Substitutions in a nanobody against an ACT domain-containing protein

The nanobody covers a patch of strands and adjoining loops on an ACT domain-containing protein from Actinomycetes, a surface that mixes charged and hydrophobic side chains.

Target: MGAAFHRVEVSVSDPGEMRSLREHLRRVPGVEVTQIPGTPADGELGVWDVLQVVAAGSGALAVAARSLPAFIRSRRSNVSVTVETTNRTVTITVDNVDDAMPIVEKALDA

Starting nanobody: QVQLVETGGGLVQPGGSLRLSCTASGFTLSQGATTWYRQAPGKQRELVAVITSISGRTNYTDSVRGRFTISRDNTKNMVYLQMNSLKPEDTAVYYCNVPVLSSWGQGTQVTVSS

Predicted complex (target, then binder):
Amino acid sequence: MGAAFHRVEVSVSDPGEMRSLREHLRRVPGVEVTQIPGTPADGELGVWDVLQVVAAGSGALAVAARSLPAFIRSRRSNVSVTVETTNRTVTITVDNVDDAMPIVEKALDA
Amino acid sequence: QVQLVETGGGLVQPGGSLRLSCTASGFTLSQGATTWYRQAPGKQRELVAVITSISGRTNYTDSVRGRFTISRDNTKNMVYLQMNSLKPEDTAVYYCNVPVLSSWGQGTQVTVSS
């Protein structure tokens, strides 16, 4: 299934929010979320604070991306979420959501 | 069926080098992150290195940083771990893992001994 596989890599500015972000994204139907790497408690989020989000089609990834503003707004402190696609890397903040989201969605072919 | 196979282990003198290879059948390694882990006798399996799938970013546990290099060759569907300046503390079974698959290979033994 080489090219049928769609993916993005997602990270959050506050390492303490990584578990919350992972669980937020896992609620989106049709995506699989894997934390990379999944190191146990001692170094917190391990060597790299990245979630890999995978779906059979770009539609589920677009839904996942559209859920990120709600995650960001729900945090008690200001956090940013970075979405890396094969074409673009976009960092979403509470201040730039209106400008960032069209860019992310276009990069996902939504 | 997805299978992961590690090769390239062996016995080497301190200060020597080895290159480990990870190959997959039934999966294209560029479609997911690849990690190397190692497990010495009586110890927990520990993360050694990671290469991400989209941008190919790499990271390492502190004890190997500067000595080990993870890389991917998409034309051969292989991931490598180049291990330089080997120390006895690097003695372990080395495993490649693709986190999206939750799959492990059988591992390859690296022994660093005079």
């Amino acid at each position: 299934m080489g090219a049928a596989f769609h993916r993005v890599e997602v990270s959050v500015s506050d390492p303490g929010e990584m578990r919350s972000l992972r669980e937020h994204l896992r609620r989106v139907p049709g995506v699989e979320v894997t934390q990379i790497p999944g190191t146990p408690a001692d170094g917190e989020l391990g060597v790299w604070d990245v979630l890999q989000v995978v779906a059979a089609g770009s539609g589920a990834l677009a839904v996942a991306a559209r859920s990120l503003p709600a995650f960001i707004r729900s945090r008690r402190s200001n956090v940013s979420v970075t979405v890396e696609t094969t074409n673009r890397t976009v960092t979403i903040t509470v201040d730039n959501v209106d400008d960032a989201m069209p860019i992310v969605e276009k990069a996902l072919d939504a | 069926q997805v299978q992961l196979v590690e090769t390239g282990g062996g016995l080497v003198q301190p200060g020597g080098s080895l290159r480990l290879s990870c190959t997959a059948s039934g999966f294209t390694l560029s479609q997911g992150a690849t990690t190397w882990y190692r497990q010495a006798p009586g110890k927990q399996r520990e993360l050694v290195a990671v290469i991400t799938s989209i941008s190919g970013r790499t990271n390492y546990t502190d004890s190997v940083r500067g000595r080990f290099t993870i890389s991917r060759d998409n034309t051969k569907n292989m991931v490598y771990l180049q291990m330089n300046s080997l120390k006895p503390e690097d003695t372990a079974v080395y495993y490649c893992n693709v986190p999206v698959l939750s799959s492990w290979g059988q591992g390859t033994q690296v022994t660093v001994s005079s």

All structures and effects on binding come from computation, not experiment. Numbering is sequential along each chain, without an antibody scheme. Substitutions are in the binder, and each mutant is built on the baseline, the best design so far.

1. S53Q and R57N alter CDR2, where S53 hydrogen-bonds to target R7 and E9, and R57 packs on target W48 and forms a salt bridge with target E84. The predicted effect on affinity is strongly detrimental. No reliable pose emerges. Asparagine lacks the charge for the bridge, and glutamine may crowd the serine's site.

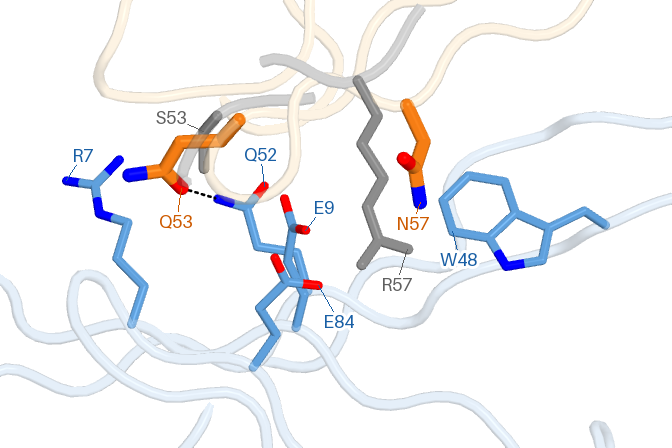
S53Q and R57N near target R7, E9, W48 and E84, with old side chains gray, new ones orange and target residues blue. Dashes in these pictures mark polar contacts in a single prediction; a bond that most other predictions lack is treated as absent in the text.

2. Q31L, S55A and N59R replace a CDR1 hydrogen-bond partner of target R7, a CDR2 partner of target E84, and a CDR2 residue resting on target V47 and W48. The interface is predicted to bind better, and this mutant becomes the baseline. L31 packs on target F5 and makes backbone hydrogen bonds to target R7 and Q52, while A55 and R59 only graze the surface. Binder T35 gains contact with target P37. The added hydrophobic packing may outweigh the lost hydrogen bonds and the approach of binder D62 to like-charged target D42.

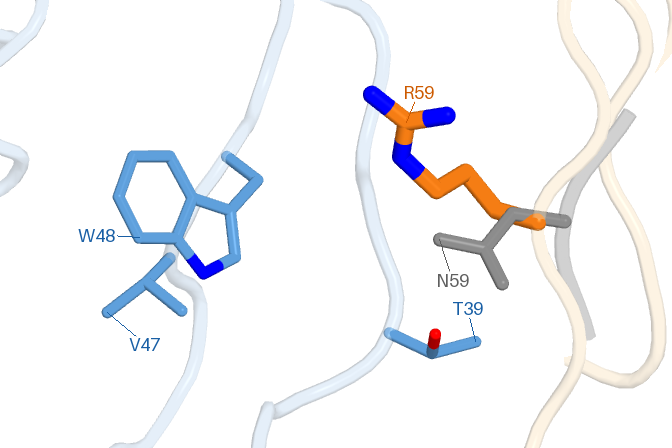
N59R beside target T39, V47 and W48.

3. L31S, I54L and R59N change the contact with target F5, a CDR2 isoleucine lying against target R7, V8, E9, E84 and T85, and a light contact with target T39 and W48. The target is expected to be engaged far worse than by the baseline. The binder cannot be placed confidently. Serine offers little hydrophobic surface, and leucine's different branching may fit the isoleucine site poorly.

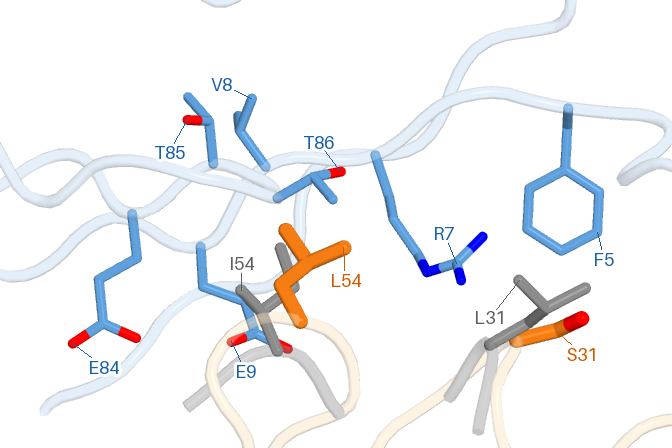
I54L and L31S with target F5, R7, V8, E9 and E84.

4. L31F, S53D and R57L replace the partners of target F5, of target R7 and E9, and of target E84, respectively. The model expects binding to fall steeply. The pose is unresolved. Aspartate could be repelled by target E9, just as the positive charge facing target E84 disappears.

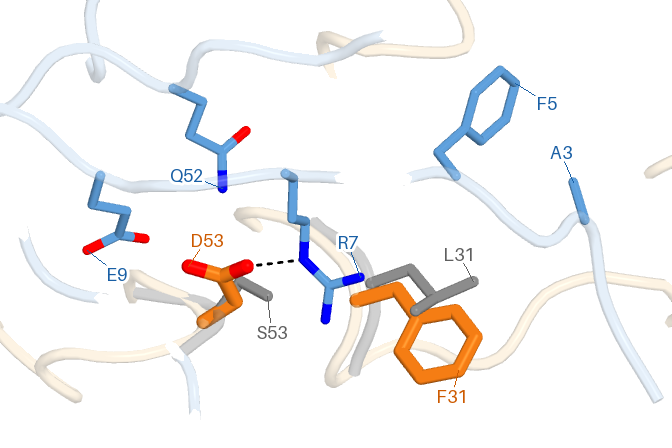
S53D and L31F near target F5, R7 and E9.

5. S30Y, I54V and P99T affect a CDR1 residue whose backbone bonds to target R7, the isoleucine against target V8 and its neighbours, and a CDR3 proline on target I36. The computed effect on affinity is severely detrimental. With no dependable structure the cause is uncertain, though tyrosine adds considerable bulk and valine removes some packing surface.

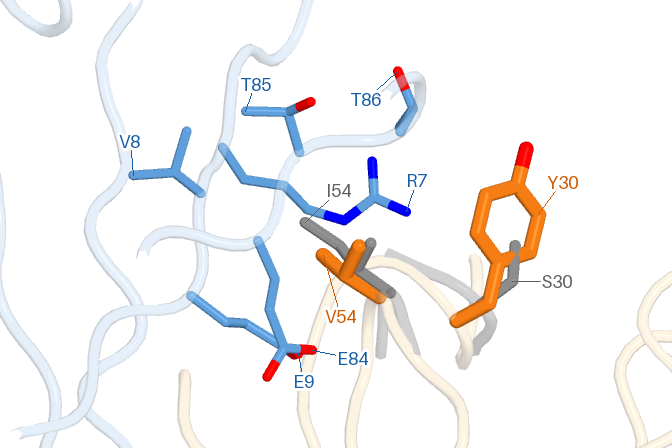
I54V and S30Y laid onto the baseline pose, near target R7, V8, E9 and E84.

6. V50I, I54L and P99L reshape a CDR2 valine brushing target I36 and P37, the isoleucine between target E9 and E84, and the proline on target I36. The interface is predicted to bind much worse. No convincing complex forms. All three positions stay hydrophobic, which suggests that shape matters too.

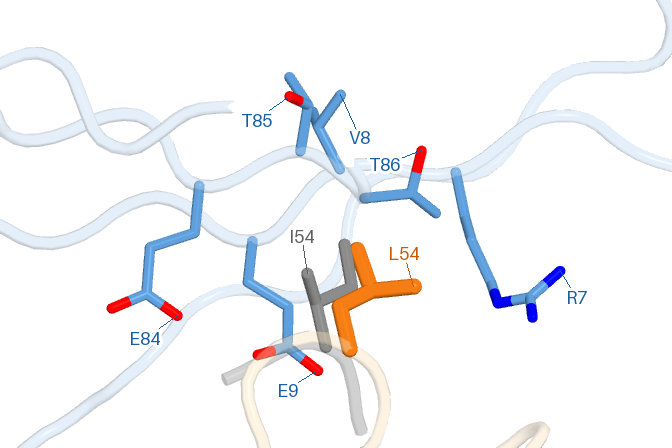
I54L among target R7, V8, E9, E84 and T85.

7. G32L and V100N replace a CDR1 glycine just reaching target Q52 and a CDR3 valine packed on target T34 and Q52. The modelled binder engages the target better than the baseline and takes its place. L32 packs on target F5 and Q52, and N100 hydrogen-bonds to target T34 and Q52. Filling the space beside the aromatic ring and pairing polar groups could each help, despite lost contacts at binder L31, T35 and L47.

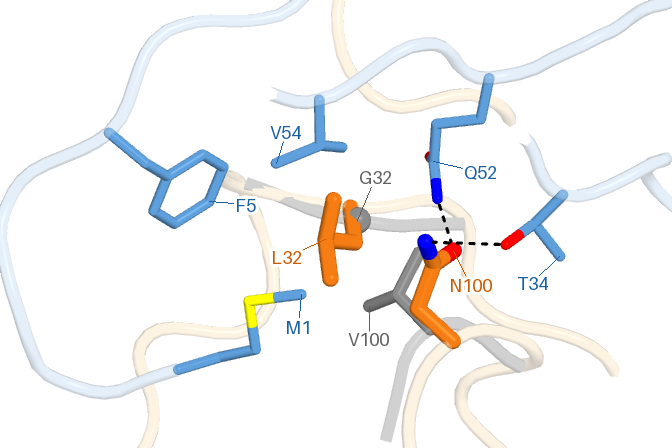
V100N and G32L with target F5, T34 and Q52.

8. L31R, R57K and N100F change the packing on target F5, the bridge to target E84, and the hydrogen bonds to target T34 and Q52. The model expects binding to fall. R31 and K57 preserve their predecessors' contacts, whereas F100 packs on target M1, E32 and V54. Leaving the T34 and Q52 site may be costly, although a charge beside the F5 ring could also contribute.

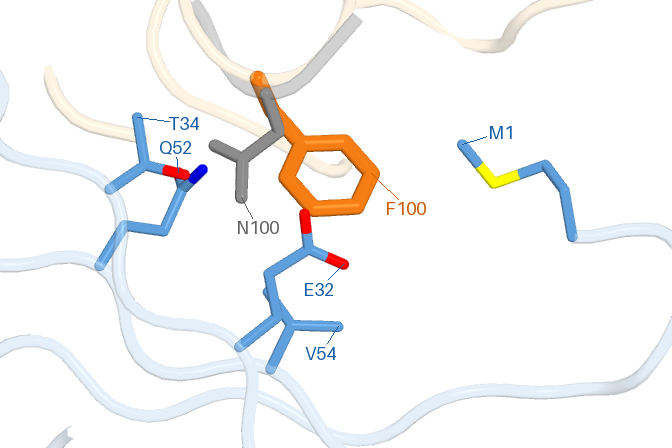
N100F with target M1, E32, T34, Q52 and V54.

9. L32S and T35N alter CDR1, where L32 lies on target F5 and Q52 and T35 skims target P37. The expected effect on affinity is highly detrimental. The pose becomes uncertain. Serine probably cannot replace leucine's packing, but glycine here supported a pose earlier, so T35N may share responsibility.

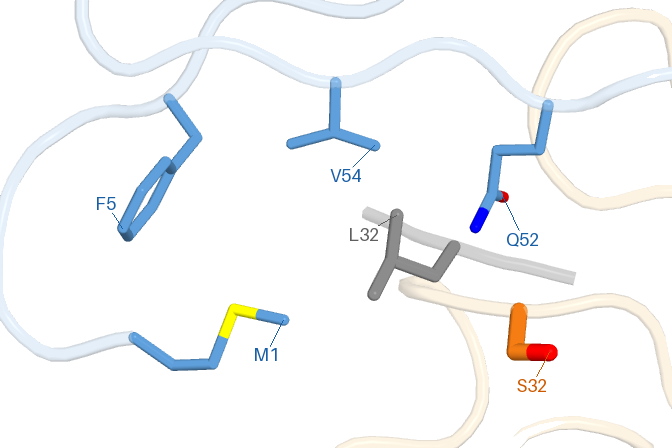
L32S near target F5, Q52 and V54.

10. I54R and R59I exchange residue types between the site around target V8 and the contact now packed on target W48. The interface is computed to bind far worse. No trustworthy pose is found. Although target E9 and E84 are acidic, a long arginine may fit badly between them, and it brings its charge near target R7.

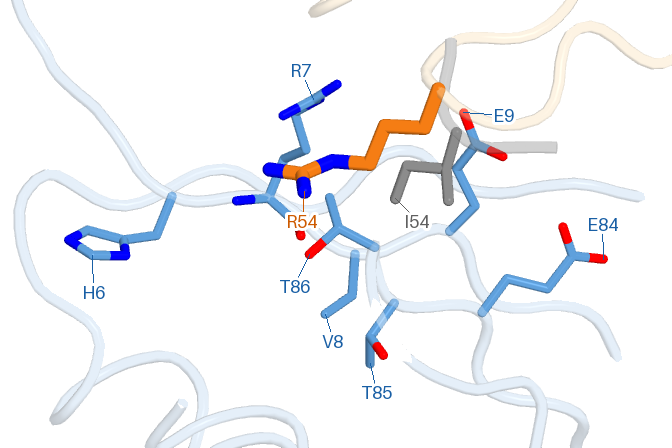
I54R laid onto the baseline pose, among target R7, V8, E9 and E84.

11. L31Q, T52Q and I54N put amides in place of the leucine on target F5, a CDR2 threonine grazing target E9, and the isoleucine beside target V8. Predicted engagement is much worse than the baseline's. The binding mode is undefined. The starting design accommodated Q31, so the CDR2 changes are likelier causes, particularly a polar group in the closely packed isoleucine site.

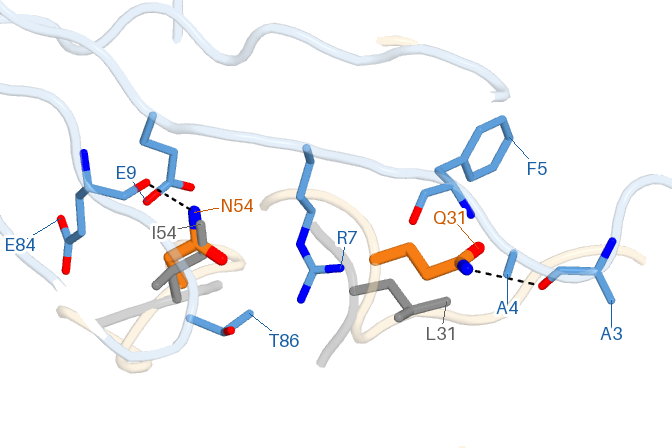
I54N and L31Q with target F5, R7, E9 and E84.

12. L32G and R59N restore two starting residues, removing side chains that pack on target F5 and Q52 and on target W48. The model expects binding to drop sharply. It finds no secure pose. Lost packing may contribute, but the contacts do not explain so large an effect from residues that were tolerated originally.

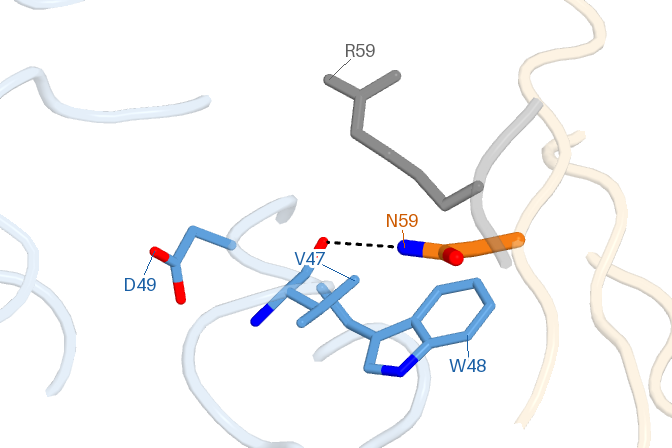
R59N beside target V47, W48 and D49.

13. R59L and P99R replace the residues on target W48 and I36. The predicted effect on affinity is strongly detrimental. The complex is again unresolved. Leucine lacks arginine's reach toward the tryptophan, and a large charged residue probably suits the hydrophobic I36 surface poorly.

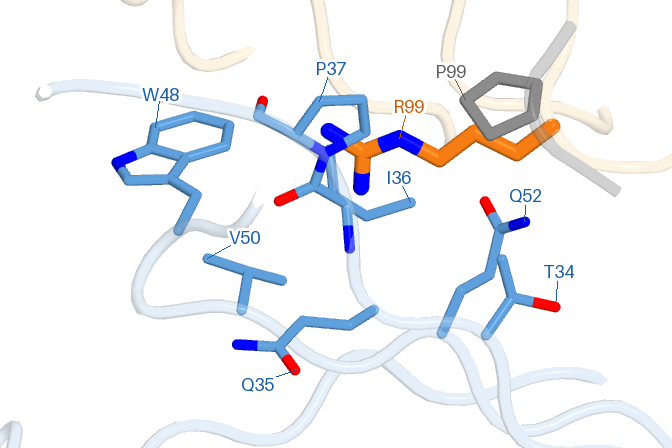
P99R laid onto the baseline pose, near target T34, I36, P37 and Q52.

14. G26E, T52Y and R57I change a CDR1 glycine at the edge of target G2, the threonine near target E9, and the bridge to target E84. The interface is predicted to bind worse. E26 remains peripheral, Y52 packs on target I36 and V50, and I57 has no steady partner. Binder S30 and N100 lose hydrogen bonds to target R7 and Q52, respectively. The new packing apparently fails to repay these polar losses, though a pose survives without the bridge.

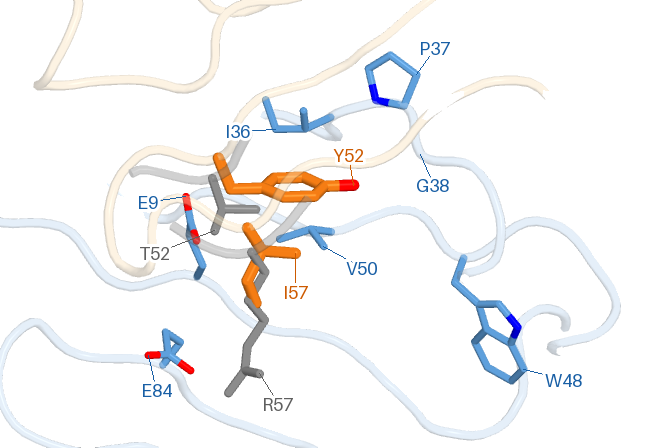
T52Y and R57I with target E9, I36, V50 and E84.

15. P99V and N100P alter CDR3 residues that pack on target I36 and hydrogen-bond to target T34 and Q52. The target is expected to be engaged better than by the baseline, and both substitutions are kept. V99 packs on target T34, I36 and P37, and its backbone hydrogen-bonds to target Q52, while P100 makes little contact. Binder V50 and T52 gain packing on target P37 and I36, as binder L32, A33 and Y60 each lose a contact. Moving the proline frees a backbone NH at position 99 and may seat the loop more favorably.

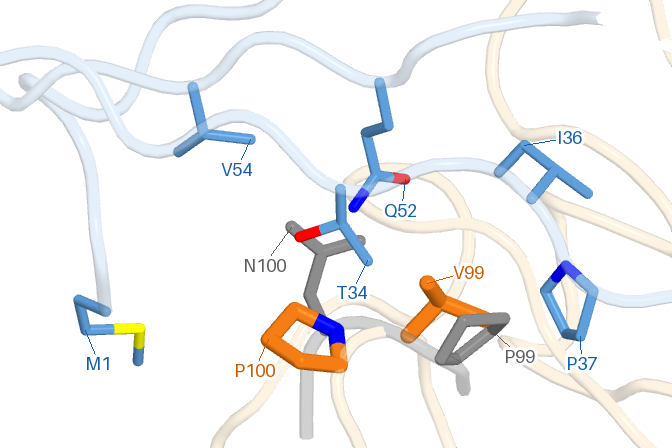
P99V and N100P with target T34, I36, P37 and Q52.

16. L32M and I54V modify the leucine on target F5 and the isoleucine against target R7, V8, E9, E84 and T85. The model expects binding to fall. M32 shifts from target F5 to target M1 and V54, while binder V54 retains its contacts except with target V8. Either loss of hydrophobic packing could account for the decline.

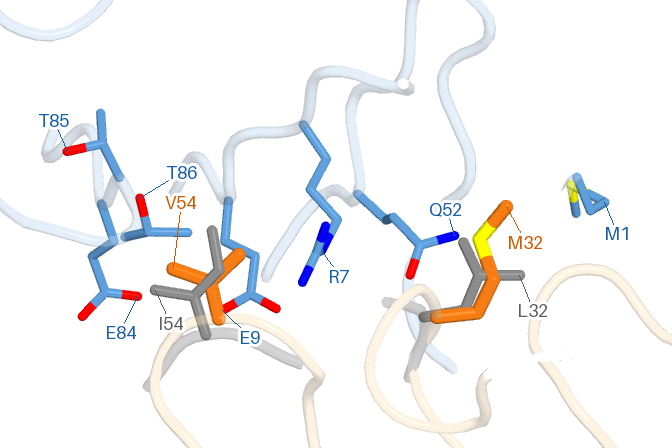
I54V and L32M with target M1, R7, E9, E84 and T85.

17. S30T and P100S replace the serine whose backbone bonds to target R7 and the proline lightly touching target T34 and Q52. The computed effect on affinity is detrimental. S100 hydrogen-bonds to both of those residues, and binder L32, A33 and T35 gain packing. However, T30 loses the R7 bond, binder A55 loses a backbone bond to target E9, and binder V50 leaves target P37. Backbone pairing may be worth more than the added contacts.

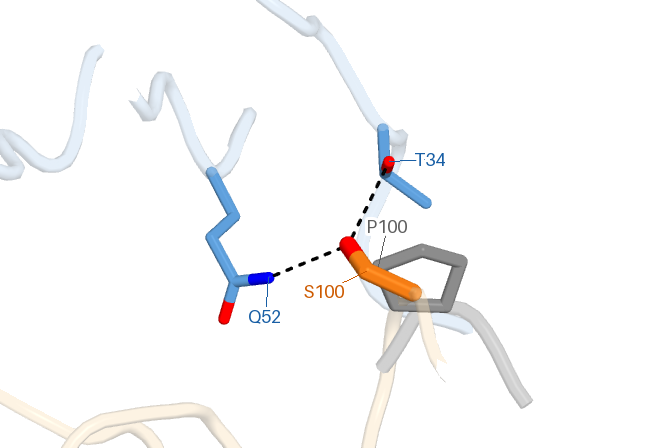
P100S beside target T34 and Q52.

18. L31G, S53R and R57Y replace the partners of target F5, of target R7 and E9, and of target E84. The interface is predicted to bind far worse. No reliable pose remains. Packing and a charge pair are removed together, and R53 may crowd and repel target R7.

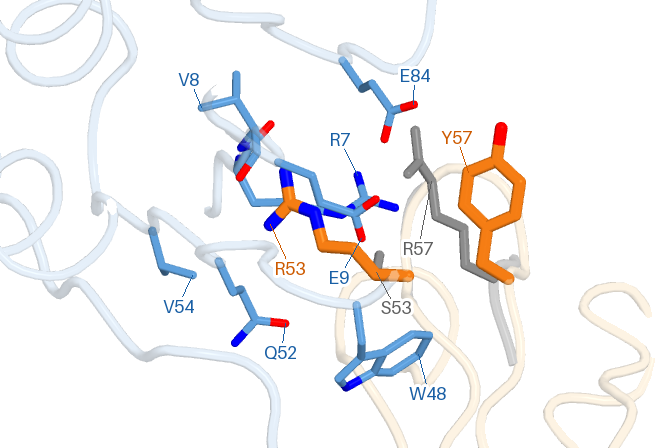
R57Y and S53R laid onto the baseline pose, near target R7, E9, W48 and E84.

The best design is mutant 15, which carries Q31L, G32L, S55A, N59R, P99V and V100P relative to the start. It has a confidently modelled interface and is predicted to bind far better than the starting nanobody.

Final nanobody: QVQLVETGGGLVQPGGSLRLSCTASGFTLSLLATTWYRQAPGKQRELVAVITSIAGRTRYTDSVRGRFTISRDNTKNMVYLQMNSLKPEDTAVYYCNVVPLSSWGQGTQVTVSS

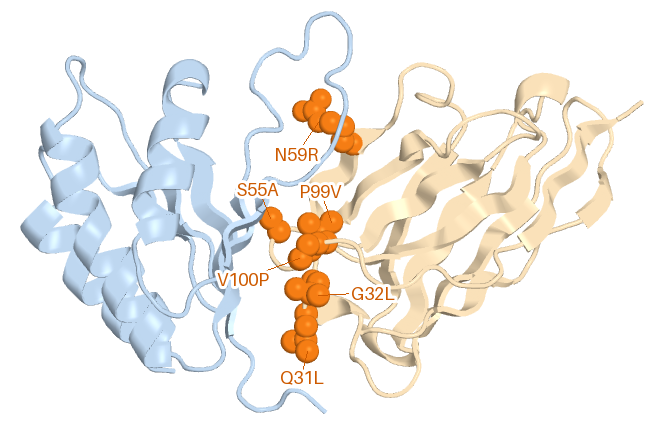
The final complex, with the target pale blue, the binder pale orange and side chains that differ from the start as orange spheres.

Because substitutions were made in groups, individual preferences are inferences. The predictions favor a CDR2 with isoleucine at 54 against target R7, V8, E9, E84 and T85, a small hydrogen-bonding serine at 53, and arginine at 57 opposite target E84. They favor leucines at 31 and 32 on target F5, arginine at 59 along target P40 and W48, and compact side chains at 50, 52 and 99 around target I36, with valine at 99 followed by proline. Backbone hydrogen bonds from binder positions 30 and 31 to target R7, 53 to 55 to target E9, and 33 and 99 to target Q52 complete the interface. They disfavor bulk or charge at 53, every tested replacement of I54, loss of the charge at 57, and trading the packing on target F5 or W48 for small polar residues.